# Recognizing a strand edge on a DUF2507 protein

An exposed β-strand edge poses a particular chemical problem. Its backbone offers hydrogen bonds to any strand that lines up with it, so selectivity has to come from the surrounding side chains. In this DUF2507 domain-containing protein from Bacillaceae, the surroundings include a cysteine-rich segment, hydrophobic side chains and many carboxylates. The binder is a 94-residue miniprotein. All structures and effects described here are computed, and none has been confirmed by experiment.

Target sequence: MKRIEFLHWVLEIDVDKTKDFYKKEQEVCTCLDCKNFRKACKYINSSVMELFLQLGVDPSKPSLLSEFGEEEDGKRLYIGNYHLTGKVVKGPTCTSSTWNAENTATFGDAAIGFEMDHIDTLSSPVLQIGFEMKLPWVLKDDLEQDE

Starting binder: QEIEVEERFRFSNGEVVTIRMRFILQSDGGFNGHFSLRRLNLALEAYDELLDAVREVGRKVRARFRERGLDPDEVDRVVRETLAVIRRRQAARQ

Predicted structure:
Amino acid sequence: MKRIEFLHWVLEIDVDKTKDFYKKEQEVCTCLDCKNFRKACKYINSSVMELFLQLGVDPSKPSLLSEFGEEEDGKRLYIGNYHLTGKVVKGPTCTSSTWNAENTATFGDAAIGFEMDHIDTLSSPVLQIGFEMKLPWVLKDDLEQDE
Amino acid sequence: QEIEVEERFRFSNGEVVTIRMRFILQSDGGFNGHFSLRRLNLALEAYDELLDAVREVGRKVRARFRERGLDPDEVDRVVRETLAVIRRRQAARQ
Repeated sequence: MKRIEFLHWVLEIDVDKTKDFYKKEQEVCTCLDCKNFRKACKYINSSVMELFLQLGVDPSKPSLLSEFGEEEDGKRLYIGNYHLTGKVVKGPTCTSSTWNAENTATFGDAAIGFEMDHIDTLSSPVLQIGFEMKLPWVLKDDLEQDE
Repeated sequence: QEIEVEERFRFSNGEVVTIRMRFILQSDGGFNGHFSLRRLNLALEAYDELLDAVREVGRKVRARFRERGLDPDEVDRVVRETLAVIRRRQAARQ
């Protein structure tokens, strides 16, 4: 386990096990919303991206990806989560229902939060990173159809 | 290896939404989930019907998991998380 300090959190993360989980080949959703998310990952807020790299998370491979349409600025609202092997030692945790400014961190168009949440395909302890992010649409809309 | 429900809903105020919920079974037995609502900027009076619509799609996906002998825990998690997002948006507009 590696100790990682991030804002008010202290995390203990098995970075190697996390990287191994993300190296597995995955079947991914091929719809335009998911294709756009994967291509738009390079526009993720730099502080959030640096955290993902420290943790060993591949941001193109969320466990859950929800899309809620275009916001007023033309960006798409994406909400979801990633899983990794680790735990919160210090700092707030939150579920989607306790998601608020005190339990999360905001970086421009991105917000993240942490929850201890088990899945069978990762070694315990399992940590979930929840996110809410606005990302640009980067696909050529007129040439690709979601249907 | 995927399970998907997509359904269109017409609410009492005339607004129409399409809800898609999809799960992709991985070789290690896990699931990747995808949810699409297309818009969350609805009239405030539509949010209760939107919550009910998400629950209905969730029940249909859950039933398909059970028909295939799959544990529906991930469906329940996605539904719970989606409802929480919608409720936060509803609360912010009041």

At the start, binder residues 33, 35 and 37, in and just after its third strand, pair with the backbone of target S63, L65 and E67. The binder's second strand lies against target Q26 to C29, and its third helix covers target L64, F68, I79 and S96.

## Round 1: G33K

Binder G33, in the third strand, has no side chain and forms backbone hydrogen bonds with target S63 and L65. With lysine here, the design outperforms the start in silico, and the change is carried forward.

K33 keeps those bonds and packs against target L64, while binder S36 gains a hydrogen bond to target E67. Lysine's hydrocarbon stem probably supplies packing that glycine cannot, and a less flexible backbone may steady the strand.

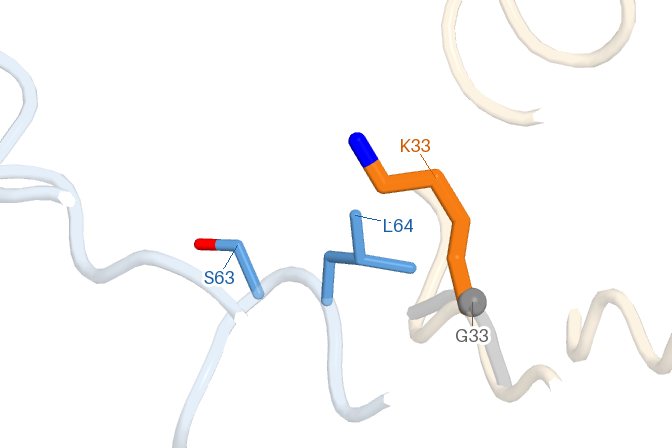
G33K beside target S63 and L64, with the old residue in gray, the new side chain in orange and target residues in blue. The close-ups each come from a single predicted structure, whose polar contacts are dashed; the discussion ignores those that don't recur across predictions.

## Round 2: E81H

In the binder's third helix, E81 rests against target S96. Histidine leaves predicted binding essentially unchanged, so the G33K design remains the best design so far.

H81 hydrogen-bonds to target S96 and packs on L64, but binder T82 loses contact with target F68. The gains and the loss may cancel.

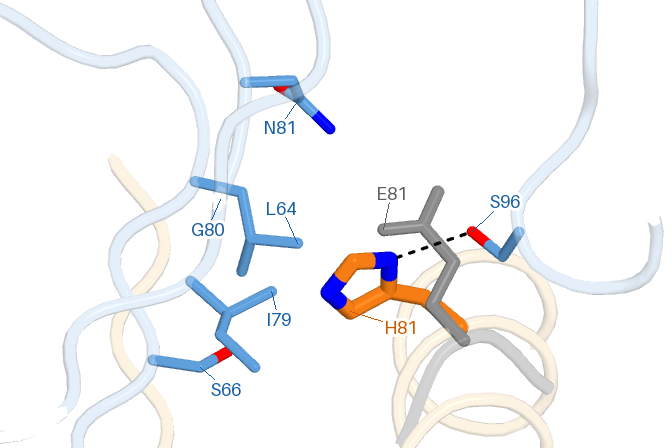
E81H with target L64, S66, I79, G80, N81 and S96.

## Round 3: L40W

Binder L40, in the first helix, packs on target F68 and shares a backbone hydrogen bond with it. The tryptophan variant performs about as well in silico as the best design so far and is not adopted.

The larger ring reaches target L77 as well as F68, but the backbone bond disappears, as does the contact of binder T82 with target F68. Bulk seems to redistribute the packing without adding to it.

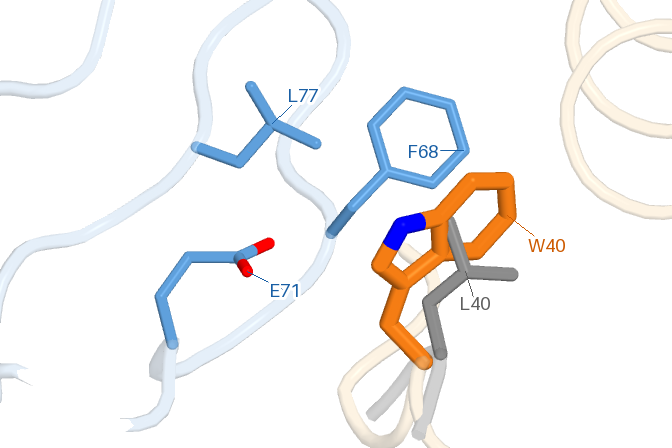
L40W with target F68, E71 and L77.

## Round 4: E81R

This change reverses the charge of binder E81, the helix residue lying against target S96. No appreciable difference in binding is predicted, and glutamate stays.

R81 hydrogen-bonds to the backbone of target G80 and F131, and binder R39 gains a backbone bond with target F68. Since either charge serves equally, this position probably depends little on electrostatics.

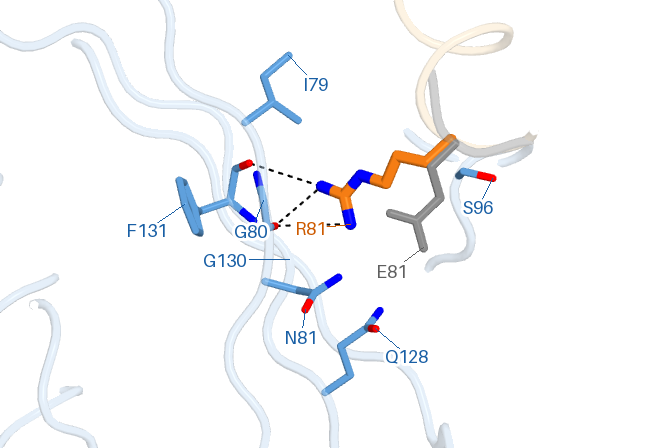
E81R with target I79, G80, N81, S96, Q128, G130 and F131.

## Round 5: R38K, E81K and R88P

Binder R38, in the loop after the third strand, forms a salt bridge with target D33. In the third helix, E81 touches target S96, while R88 bonds to the S96 backbone, packs on target W99 and pairs with target E132. Together the changes are about neutral in silico, and none is kept.

K38 bridges to target D33 and E67, and K81 hydrogen-bonds to target Q128. P88 makes no lasting contact, but binder R89 switches from target E71 to E132. That substitution of partners may help explain why proline, usually disruptive in a helix, is tolerated in this combination.

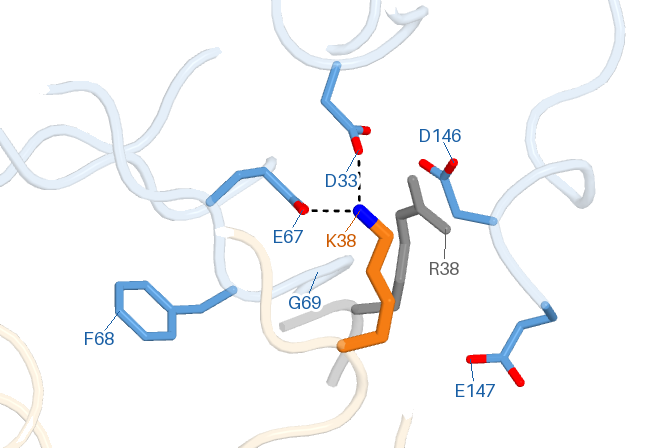
R38K with target D33, E67, F68, G69, D146 and E147.

## Round 6: K33P, H34K and S36A

All three changes fall in the binder's third strand. K33 pairs with target S63 and L65 and packs on L64, H34 lies on target C29 and C34, and S36 hydrogen-bonds to target D33 and E67. The combination is predicted to impair binding and is set aside.

P33, which has no amide hydrogen, loses the backbone bond to target S63. A36 cannot replace the serine's hydrogen bonds, although K34 still packs on the cysteines. Farther away, binder D28 loses its salt bridge with target K24. Weakened hydrogen bonding along the strand is a likely cause, but no single change can be blamed.

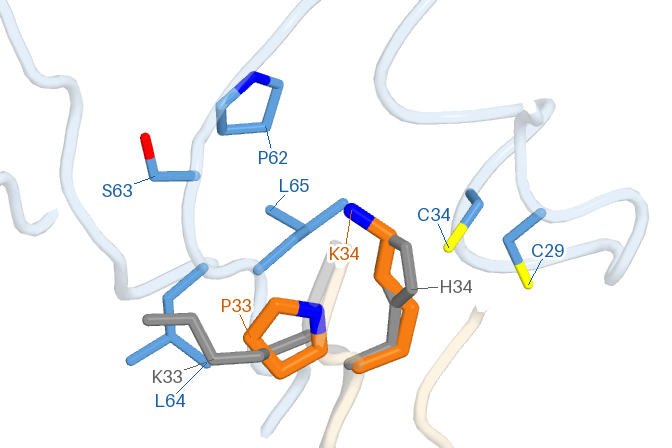
H34K and K33P with target C29, C34, P62, S63, L64 and L65.

## Round 7: F35Y

Binder F35, midway along the third strand, pairs through its backbone with target L65 and E67 and packs on S66 and F68. The tyrosine variant underperforms the best design so far in silico and is dropped.

Y35 keeps the same contacts, yet binder S36 loses its bond to target E67 and binder T82 leaves target F68. The added hydroxyl finds no hydrogen-bond partner on the target and may be awkward to accommodate at the tip of a large ring.

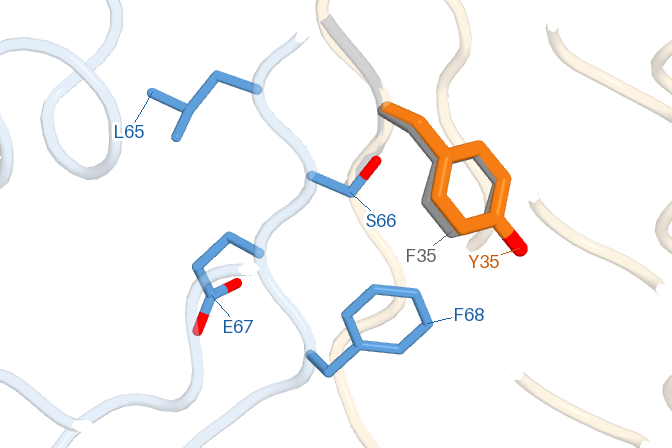
F35Y with target L65, S66, E67 and F68.

## Round 8: F35Q

Glutamine now replaces the binder ring that lies on target S66 and F68. Predicted binding holds roughly level, so phenylalanine remains.

Q35 preserves the backbone pairing and trades packing on target F68 for a hydrogen bond to S66. The aromatic ring appears dispensable, and a flexible polar side chain seems easier to fit than tyrosine.

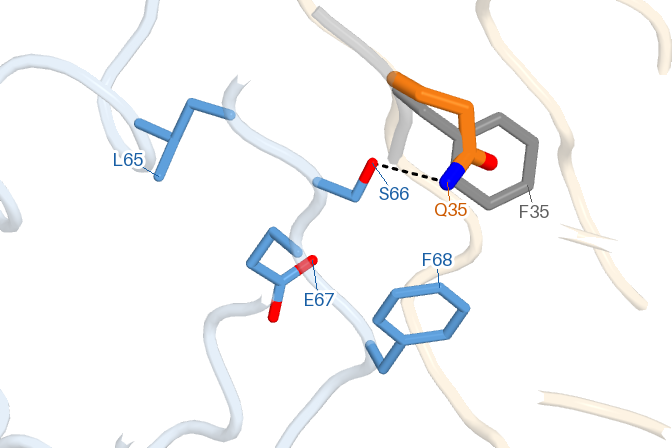
F35Q with target L65, S66, E67 and F68.

## Round 9: L37F, R39E and E81L

In the binder's loop, L37 bonds to the backbone of target E67 and packs on F68, while R39 only grazes target F68 and G69. Binder E81 touches target S96. These changes are predicted to diminish binding and are not retained.

F37 and E39 make much the same contacts as before, and L81 shifts to target L64. The bonds from binder S36 to target E67 and from binder R88 to target S96 vanish, along with T82's packing on target F68. Extra bulk or a new negative charge near an acidic strand could be responsible, but the effects cannot be separated.

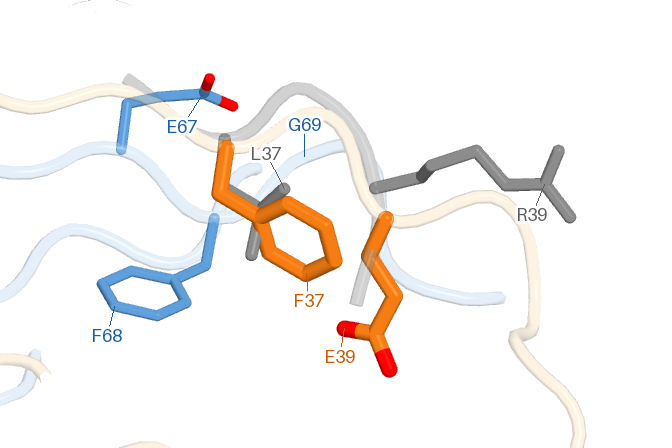
L37F and R39E with target E67, F68 and G69.

## Round 10: E2R, F35A and R39Q

Binder E2, in the first strand, has no stable contact with the target. F35 pairs with the target strand and packs on S66 and F68, and R39 brushes target F68 and G69. This set is predicted to boost binding, and it joins G33K in the best design so far.

A35 keeps only the backbone bonds, R2 lightly touches target T30 and E147, and Q39 makes no persistent contact. The gains lie elsewhere: binder H34 reaches target C31 and bonds to the L65 backbone, and binder R22 bonds to the backbone of target E147. Some contacts go, including that of binder S36 with target E67. Removing the ring may let the strand settle differently, and arginine may suit the acidic target, but the credit belongs to the set.

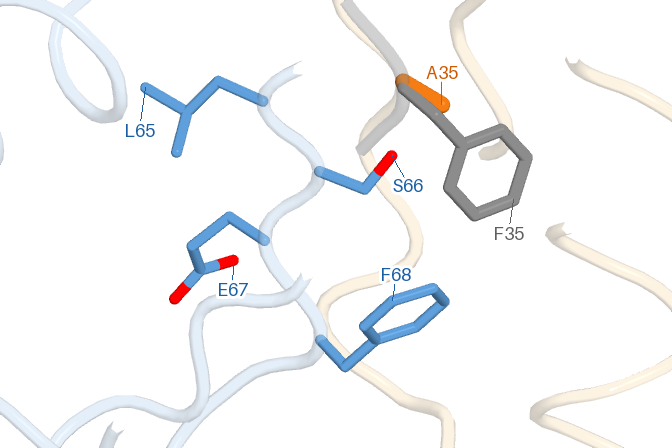
F35A with target L65, S66, E67 and F68.

## Round 11: R38L

Binder loop residue R38 forms a salt bridge with target D33, though it also sits near the like charge of target R76. Leucine is predicted to impair binding, so arginine stays.

L38 packs on target F68, but the salt bridge is gone, as are the hydrogen bonds from binder H34 to target L65 and from binder N41 to target E71. Lysine kept the bridge in the neutral combination of round 5, which supports the inference that positive charge matters here.

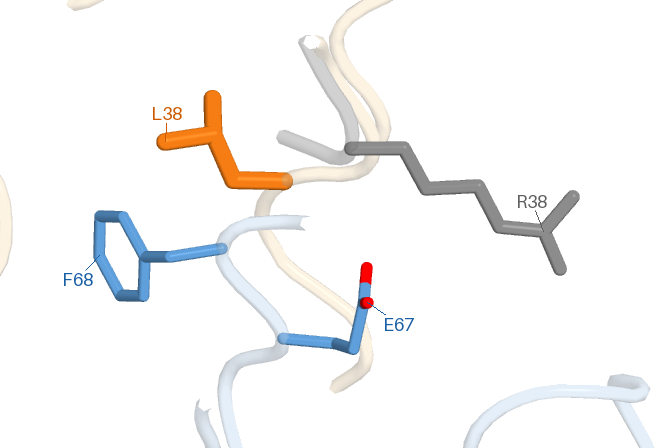
R38L with target E67 and F68, with the old binder superimposed on the new pose.

## Round 12: E81Y

In the best design so far, binder E81 packs on target L64. With tyrosine in its place, the design underperforms in silico, and the change is discarded.

Y81 touches target L64, I79 and S96 and bonds to the G80 backbone, while binder N41 loses its bond to target E71. The contacts do not readily explain the result. The large ring may displace the helix in a way that smaller histidine and flexible arginine do not.

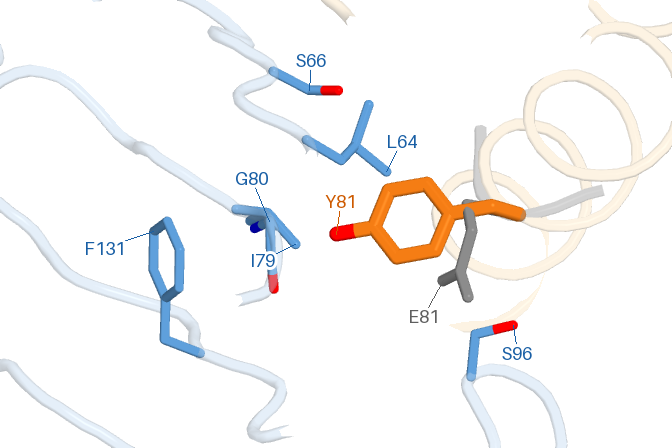
E81Y with target L64, S66, I79, G80, S96 and F131.

## Round 13: I24H

Binder I24, in the second strand, lies across target E27, V28 and C29. Histidine neither improves nor impairs predicted binding appreciably and is not carried forward.

H24 retains only the contact with target C29, suggesting that isoleucine's wider reach contributes little.

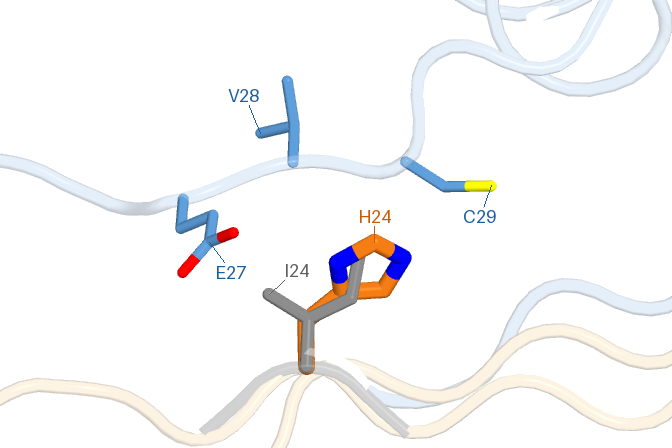
I24H with target E27, V28 and C29.

## Round 14: H34Y

From the third strand, binder H34 packs on target C29, C31 and C34 and bonds to the L65 backbone. The tyrosine variant roughly matches the best design so far in silico, and histidine is retained.

Y34 packs on target V28, C29, C34 and L65 and bonds to the C29 backbone, while binder S36 loses its bond to target D33. The cysteine-rich patch seems to accept either ring.

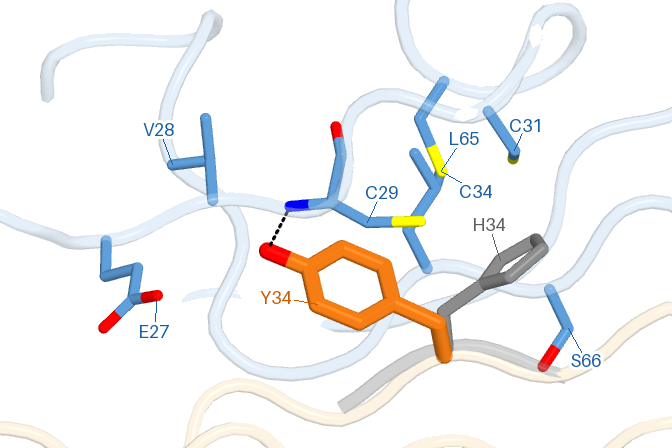
H34Y with target E27, V28, C29, C31, C34, L65 and S66.

## Round 15: R2N, V85Q and R88I

Binder R2 skims target T30 and E147. In the third helix, V85 packs on target F68 and I79, and R88 engages target S96, W99 and E132. The result is predicted to diminish binding, and the changes are left behind.

N2 loses touch with the target, Q85 puts a polar amide against the same hydrophobic pair, and I88 makes only glancing contact. The contacts that binder R22 and H34 gained in round 10 also disappear. Because losing R88 was tolerated in round 5, the changes at 2 and 85 may contribute, though none is tested alone.

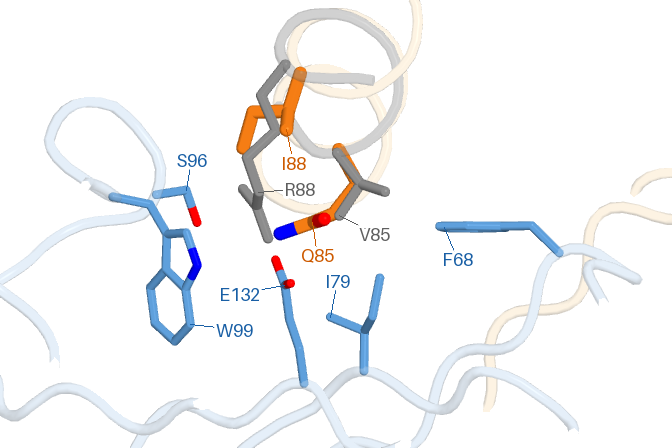
V85Q and R88I with target F68, I79, S96, W99 and E132.

## The resulting design

The best design overall comes from round 10 and carries E2R, G33K, F35A and R39Q. It far outperforms the start in silico, and its interface is predicted with confidence.

Final binder: QRIEVEERFRFSNGEVVTIRMRFILQSDGGFNKHASLRQLNLALEAYDELLDAVREVGRKVRARFRERGLDPDEVDRVVRETLAVIRRRQAARQ

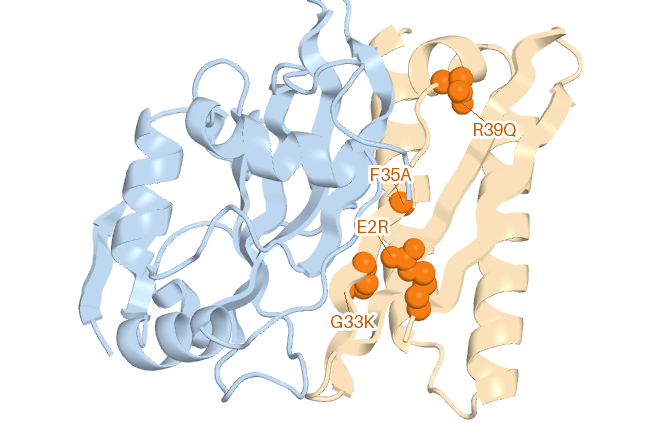
The whole final complex, with the target in pale blue, the binder in pale orange and the side chains that differ from the start as orange spheres.

## What this target wants

The predictions favor a binder whose residues 33, 35 and 37 pair with the backbone of target S63, L65 and E67. Position 33 does better with lysine, which packs on target L64, than with glycine. Position 35 needs no ring, and alanine is part of the best combination. Histidine or tyrosine at 34 covers the target's cysteines, and a positive side chain at 38 meets target D33.

Around this strand, the best model places binder L37, L40 and V85 on target F68, and binder R88 and R89 near target E132 and E71, although R88 is not always needed. Binder positions 24, 40 and 81 tolerate some substitutions without predicted gain.

The predictions disfavor tyrosine at 35 or 81 and leucine at 38. With less certainty, because they appear only in combinations, they also count against proline at 33, a bulkier or more acidic loop at 37 to 39, and a polar residue at 85.